A surface that places exposed hydrophobic side chains beside charged groups and free backbone atoms poses a double problem: a binder must cover the former without depriving the latter of polar partners. Such a site, formed by helices and adjoining loops, was examined here on a helix-turn-helix transcriptional regulator from Paenibacillus.

The target sequence was: MNTEYDEQPVPMTTMDQVIHSFADHYQLTKRESEIMNLMVVYGYSNKELASHCMISEKTVKNHIEKIRNKVGAGSTRKLLSSFIVHQFTAQ

The starting binder was a nanobody (VHH), numbered here sequentially along its chain: EVQLVESGGGLVQAGGSLRLSCAASGSDLDYWFVGWYRQAPGKQRVVVASILEPDKILYSNSVKGRFTISRDNAKNTVYLQMNSLKPEDTAVYYCWLWDESDRKYWGQGTQVTVSS

Folding the sequences together gives this model.
């Protein structure tokens, strides 16, 4: 784990384009896009997301539920799978 | 509990090959996603290759044709065969998986250094 974490968003242009493309397709907010990126790229748990974003775990779960509803994913696995596939195809 | 351990990294000259291994241990784990990503110094982690159940294999464009991901389910081990290595492939390589409870596991990483 990096002990020094810059506050930069995902700095790679390819990753930014994948996040933007996915978010544009499903009309995610900036916050929802940040949560997706942290889950997939950094592997943050709900507890880590809550700590990083300075919100409660309940609020993290509510954000994830809203993302799932927008994507039409009936589970977190289907949500993650959708993003993973998009990540590779958006290159 | 799954514990992931990467191995097989090292120093290699450009054009060379390495095979990375990622061993999963602990209880029998039914996972639906496993893959490799890498992180160069001062850069963000980026995806390299993955196996998405049941048989969907994905590669980043930068490694297609050079890298091959595979797994041995009997040993809970995932491999990354890296051929035609370039200095740009220098990074810490991590394996990762999501189990059936969508819990994500990371390894500690293995360093790959490709000299010109």
């Amino acid at each position: 784990m990096n002990t020094e974490y810059d506050e930069q968003p995902v700095p790679m242009t390819t990753m930014d384009q994948v996040i933007h493309s996915f978010a544009d397709h499903y009309q995610l907010t900036k916050r929802e896009s940040e949560i997706m990126n942290l889950m997939v790229v950094y592997g943050y748990s709900n507890k880590e997301l809550a700590s990083h974003c300075m919100i409660s775990e309940k609020t993290v779960k509510n954000h994830i539920e809203k993302i799932r509803n927008k994507v039409g994913a009936g589970s977190t696995r289907k949500l993650l799978s959708s993003f993973i596939v998009h990540q590779f195809t958006a290159q | 509990e799954v514990q992931l351990v990467e191995s097989g990294g090292g120093l290699v000259q450009a054009g060379g090959s390495l095979r990375l291994s990622c061993a999963a241990s602990g209880s029998d784990l039914d996972y639906w996603f496993v893959g490799w990503y890498r992180q160069a110094p001062g850069k963000q982690r980026v995806v390299v290759a993955s196996i998405l159940e049941p048989d969907k294999i994905l590669y980043s464009n930068s490694v297609k044709g050079r890298f091959t991901i595979s797994r041995d389910n009997a040993k809970n081990t995932v491999y990354l065969q890296m051929n035609s290595l370039k200095p740009e492939d220098t990074a810490v390589y991590y394996c990762w998986l999501w189990d059936e409870s969508d819990r994500k596991y990371w390894g500690q990483g293995t360093q790959v250094t490709v000299s010109s």

All structures and mutational effects came from computation, and none was measured experimentally. In the starting model, binder Trp32, Phe33 and Trp98 covered target Arg77, Leu80 and Ile84 between them, while binder Val47, Ser50 and Leu58 gathered around target Phe88. Each candidate was compared with the parent sequence, meaning the best design up to that point.

The first candidate, p.Asp102Gly in CDR3, was predicted to improve binding greatly. The aspartate had only grazed target Arg77, and the glycine scarcely reached target Gly43, but the pose shifted. Binder Trp32 gained target Thr76 and binder Phe33 gained target Arg77 and Leu80, although binder Glu100 lost its salt bridge to Arg77. Glycine may have allowed a loop conformation that seated the aromatic rings better. This candidate became the parent sequence.

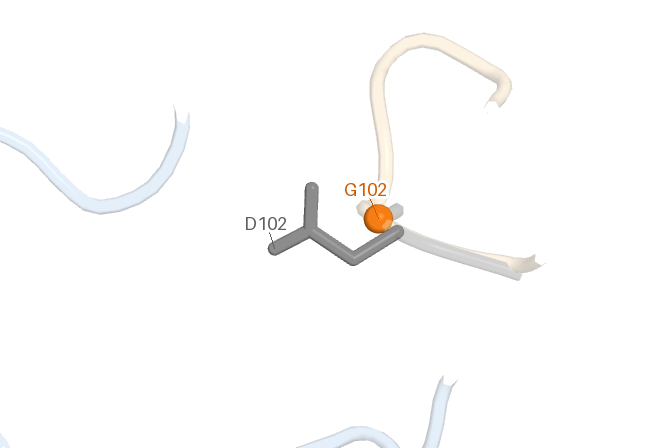
Mutation p.Asp102Gly, with the old binder laid onto the new pose and the old side chain gray and the new orange; target residues, blue in the close-ups, are too distant to appear here. The close-ups each come from a single predicted structure, whose polar contacts are dashed; some don't hold up in repeat predictions, and the text doesn't count them.

In CDR2, p.Glu53Asp left the modelled interaction essentially unchanged and was not retained. Both carboxylates formed a salt bridge with target Arg77, suggesting that this pairing could accommodate a shorter side chain.

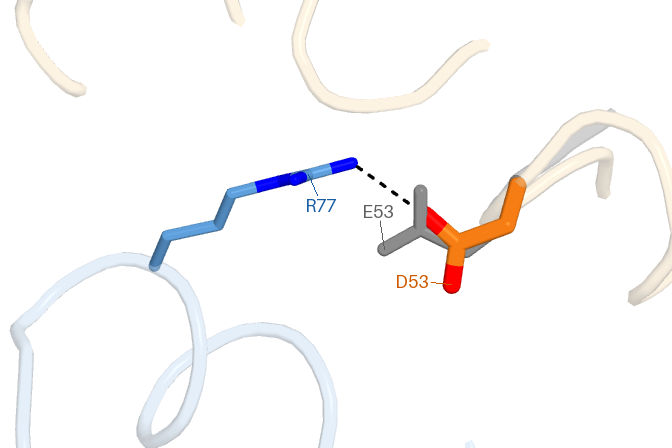
Mutation p.Glu53Asp with target Arg77.

Another CDR2 mutation, p.Lys56Arg, was predicted to be tolerated, without benefit. Either basic side chain merely brushed target Val85, which offers no polar partner to a guanidinium group. Lysine was kept.

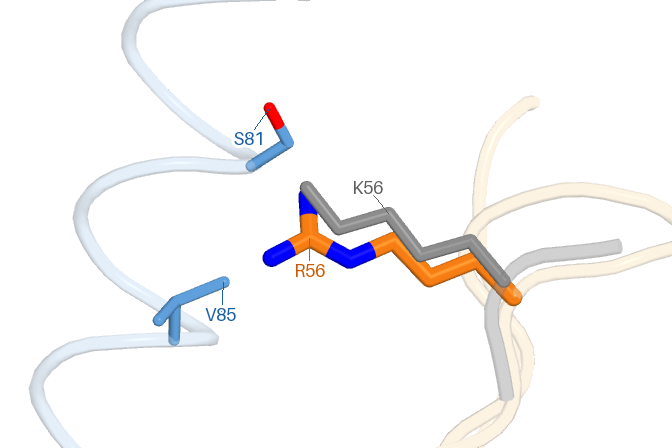
Mutation p.Lys56Arg with target Ser81 and Val85.

With p.Gly102Leu, the modelled interaction became weaker. Unlike the CDR3 glycine, leucine packed against target Thr76, but binder Trp32 lost its contact with that same residue. The added bulk may have competed with the tryptophan, and the mutation was discarded.

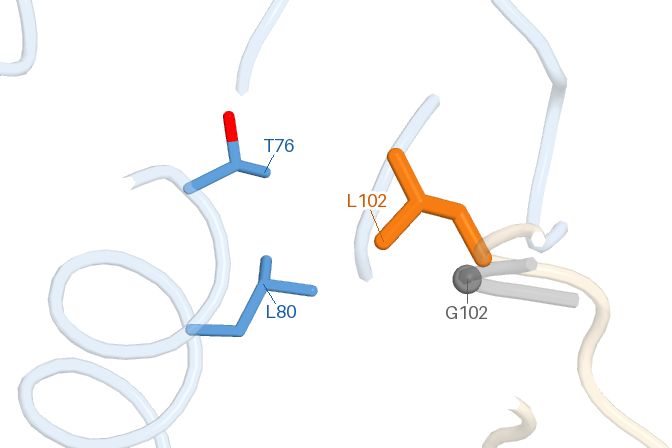
Mutation p.Gly102Leu with target Thr76 and Leu80.

The CDR3 mutation p.Lys104Phe was predicted to impair binding. Lysine had hydrogen-bonded to the backbone of target Val40, whereas phenylalanine only skimmed target Val40, Val41 and Gly43. A ring with no donor apparently could not replace that polar contact, so lysine stayed.

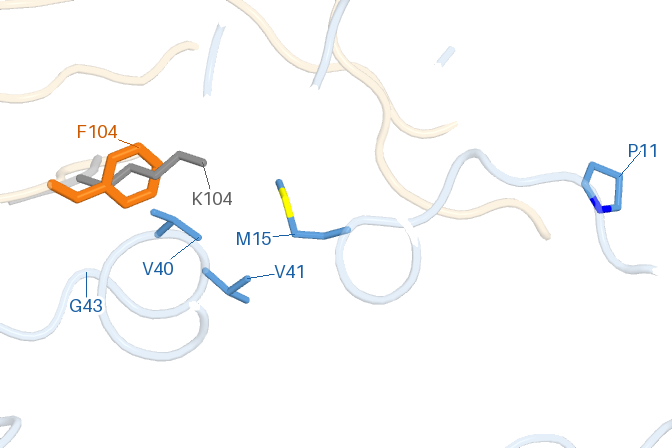
Mutation p.Lys104Phe with target Pro11, Met15, Val40, Val41 and Gly43.

The mutation p.Gly102Pro was predicted to be advantageous. Where glycine had made almost no contact, proline rested on target Leu80, and neighbouring binder Arg103 now packed against target Gly43, Tyr44 and Ser45. Proline restricts the backbone and may have held CDR3 in a turn that presented the arginine well. It was carried into the new parent sequence.

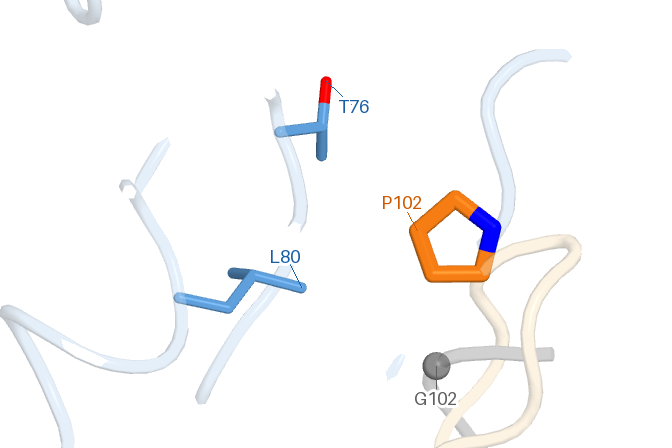
Mutation p.Gly102Pro with target Thr76 and Leu80.

The modelled interaction grew stronger with p.Asp99Thr, also in CDR3. Neither residue touched the target consistently, and the only gain was distant, between binder framework Arg45 and target Met12. The contacts did not explain the result, though an effect on loop shape or charge was possible. Thr99 joined Pro102 in the parent sequence.

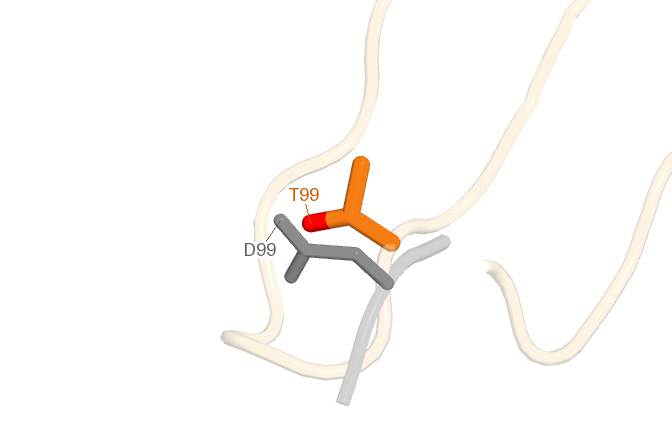
Mutation p.Asp99Thr, with no target residue near enough to be drawn.

The CDR2 mutation p.Tyr59Ala was predicted to be neutral. Tyrosine and alanine alike lay at the fringe of target Phe88, so the ring seemed to contribute little. Binder Trp106 gained a hydrogen bond to the backbone of target Pro9, but the parent sequence stood.

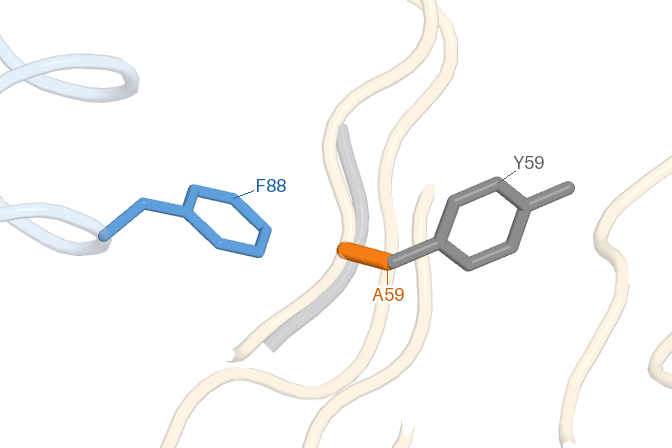
Mutation p.Tyr59Ala with target Phe88.

For p.Arg103Tyr, the predicted effect was severely damaging. This CDR3 arginine had packed against target Tyr5, Gly43, Tyr44, Ser45 and Glu48, hydrogen-bonded to the backbone of Tyr42 and Gly43, and formed a salt bridge with Glu48. Tyrosine kept only a glancing contact with Gly43, presumably because it lacked the charge and multiple donors of a guanidinium group. Binder Trp32 also left target Thr76, Arg77 and Leu80. A new backbone hydrogen bond from binder Tyr31 to target Arg77 and packing of binder Trp98 on target Phe83 did not compensate, and arginine was retained.

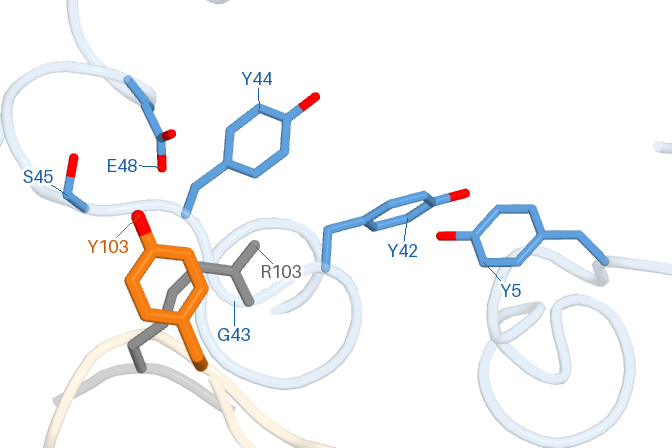
Mutation p.Arg103Tyr with target Tyr5, Tyr42, Gly43, Tyr44, Ser45 and Glu48.

Exchanging CDR3 aromatics through p.Trp98Tyr made the modelled interaction much weaker. Tyrosine preserved the packing on target Val40, Leu80 and Ile84 and even added hydrogen bonds to the backbone of target Met39 and Val40. However, binder Trp32 lost target Thr76, and binder Arg103 lost packing on target Gly43 and Tyr44. The larger indole, which was kept, may have been needed to position the surrounding loops.

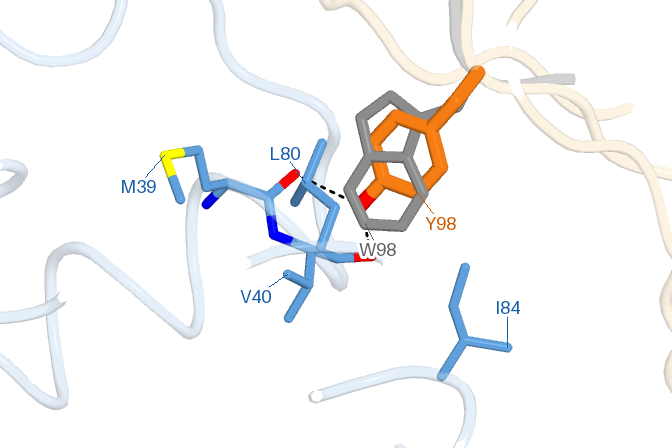
Mutation p.Trp98Tyr with target Met39, Val40, Leu80 and Ile84.

Predicted binding was about the same after p.Leu58Ile in CDR2. Leucine had covered target Val85 and Phe88, and its isomer held only Phe88. Binder Ser60 gained contact with Phe88 while binder Arg45 lost target Met12. Either aliphatic shape appeared adequate, and leucine remained.

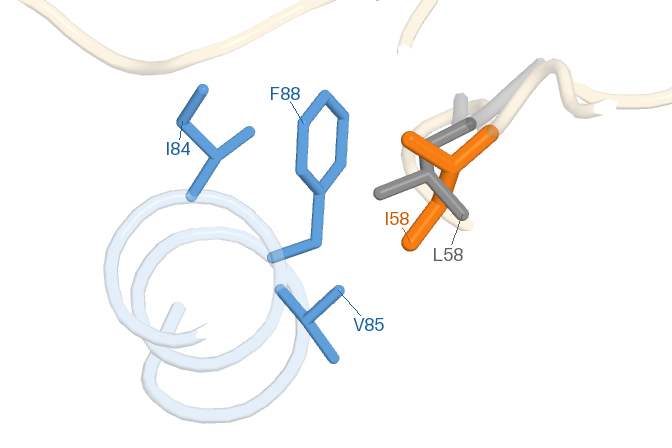
Mutation p.Leu58Ile with target Ile84, Val85 and Phe88.

Restoring the original CDR3 residue with p.Pro102Asp was predicted to impair binding markedly. Proline's packing on target Leu80 gave way to marginal contacts with Thr76 and Leu80. Binder Trp32 lost target Thr76, binder Arg45 lost target Met12, and binder Arg103 lost its hydrogen bond to the target Gly43 backbone. A carboxylate probably suited neither the loop shape nor the neighbouring leucine, and the reversion was rejected.

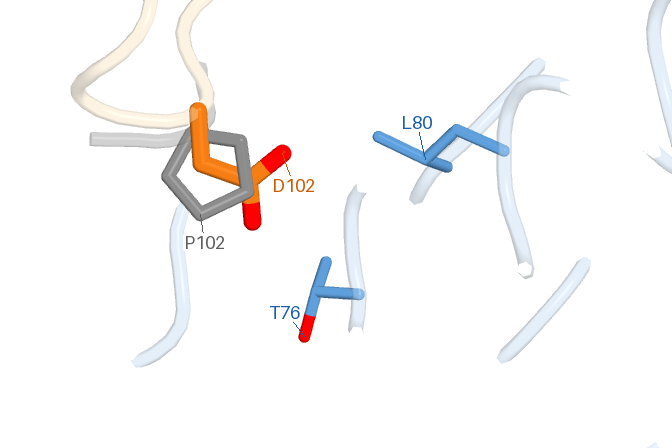
Mutation p.Pro102Asp with target Thr76 and Leu80.

In CDR2, p.Ser50Thr was predicted to be tolerated but brought no advantage. Threonine kept serine's contact with target Phe88 and also reached Ile84, and binder Leu52 gained target Ser81. Meanwhile binder Trp96 lost Ile84 and binder Arg45 lost target Met12. The extra methyl group seemed merely to redistribute packing, so serine was kept.

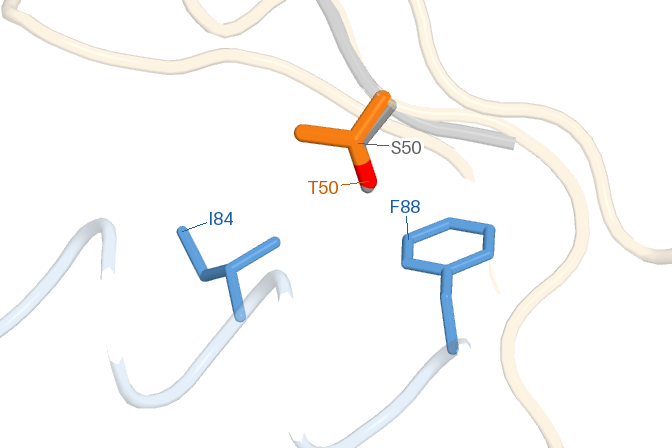
Mutation p.Ser50Thr with target Ile84 and Phe88.

A large weakening of the modelled interaction followed p.Pro102Val. Valine packed on target Thr76 instead of Leu80, and binder Arg103 lost packing on target Gly43, Tyr44 and Glu48, although binder Leu52 gained a backbone hydrogen bond to target Arg77. Since valine resembles proline in size and hydrophobicity, backbone geometry was the likelier requirement, consistent with glycine having outperformed both aspartate and leucine. Proline stayed.

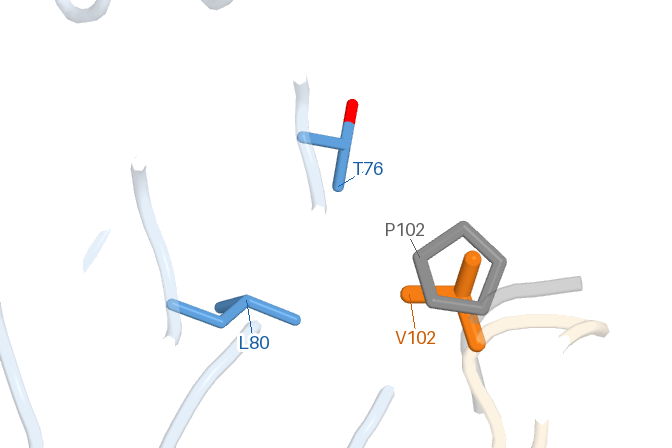
Mutation p.Pro102Val with target Thr76 and Leu80.

The mutation p.Tyr59Arg made no appreciable difference to predicted binding and was not adopted. Arginine, like tyrosine and alanine, hardly met target Phe88, suggesting that this CDR2 position was largely indifferent to size and charge.

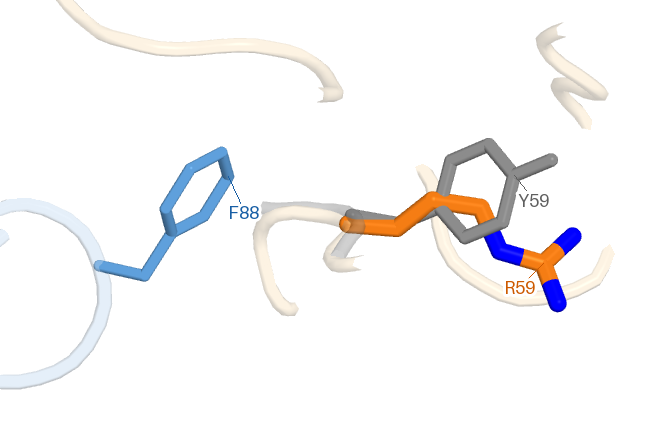
Mutation p.Tyr59Arg with target Phe88.

With p.Leu52Ser in CDR2, the modelled interaction held steady. Leucine's packing on target Ile84 was replaced by a backbone hydrogen bond to target Arg77, and binder Pro102 gained target Thr76. These changes may have offset one another, and the parent sequence was unchanged.

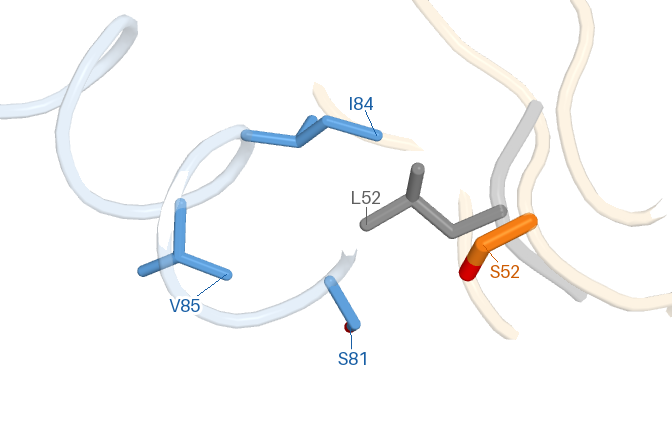
Mutation p.Leu52Ser with target Ser81, Ile84 and Val85.

The CDR1 mutation p.Phe33Pro was predicted to be damaging. Phenylalanine had spanned target Arg77, Leu80, Ser81 and Ile84, of which proline reached only Ile84. Binder Leu52, Leu58 and Pro102 gained target Ser81, Ile84 and Thr76, respectively, while binder Trp32 lost Thr76 and binder Arg45 lost target Met12. These scattered gains apparently could not replace a broad ring lying along the helix, so phenylalanine was kept.

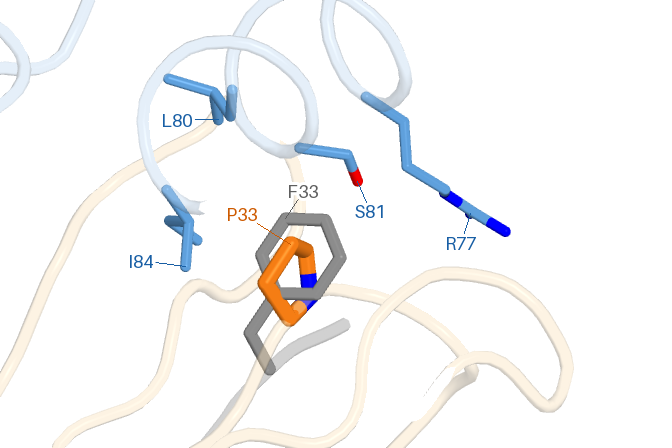
Mutation p.Phe33Pro with target Arg77, Leu80, Ser81 and Ile84.

Removing a CDR3 side chain through p.Arg103Gly was predicted to impair binding severely. Glycine made no lasting contact, forfeiting the arginine's packing, hydrogen bonds and salt bridge to target Glu48. Binder Pro102 also lost target Leu80, binder Lys104 lost its main-chain hydrogen bond with target Gly43, and binder Trp106 lost target Tyr42. Together with the tyrosine variant, this suggested that arginine anchored the whole loop, and it was retained.

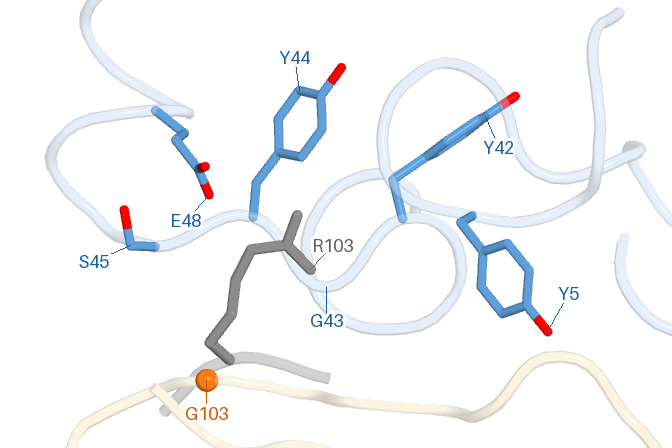
Mutation p.Arg103Gly with target Tyr5, Tyr42, Gly43, Tyr44, Ser45 and Glu48.

The best design overall carried p.Asp99Thr/p.Asp102Pro. It was predicted to bind far better than the starting nanobody, and its interface was modelled with confidence.

Its sequence was: EVQLVESGGGLVQAGGSLRLSCAASGSDLDYWFVGWYRQAPGKQRVVVASILEPDKILYSNSVKGRFTISRDNAKNTVYLQMNSLKPEDTAVYYCWLWTESPRKYWGQGTQVTVSS

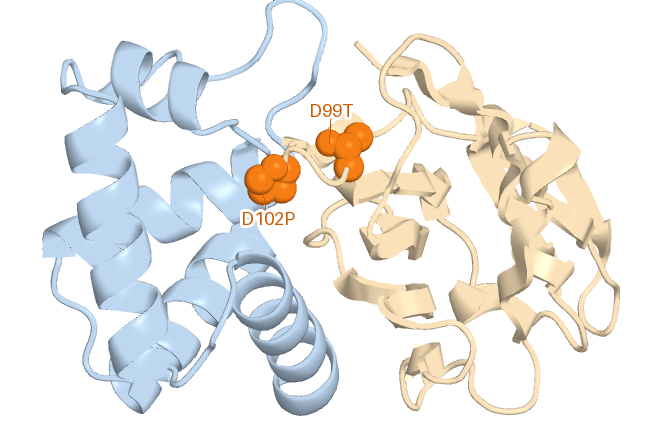
The final complex, with the target pale blue, the binder pale orange and the side chains that differ from the start as orange spheres.

Taken together, the predictions favored broad aromatic side chains over the target helix bearing Thr76, Arg77, Leu80 and Ile84, supplied by binder Trp32, Phe33 and Trp98, the last also covering target Val40. The adjacent target backbone from Val40 to Gly43, along with Glu48, called for long, basic hydrogen-bond donors, above all binder Arg103 and also Lys104. Within CDR3, the models preferred proline at position 102, with glycine next, and threonine over aspartate at 99. The CDR2 positions were more permissive: either acid served at 53 opposite target Arg77, leucine or isoleucine at 58 and serine or threonine at 50 served against target Phe88, and the substitutions tried at 52, 56 and 59 mattered little. The predictions argued against aspartate, leucine or valine at 102, smaller rings at 33 or 98, and loss of the basic side chains at 103 and 104. An added contact was of little predicted value when it came at the expense of Trp32 or Arg103.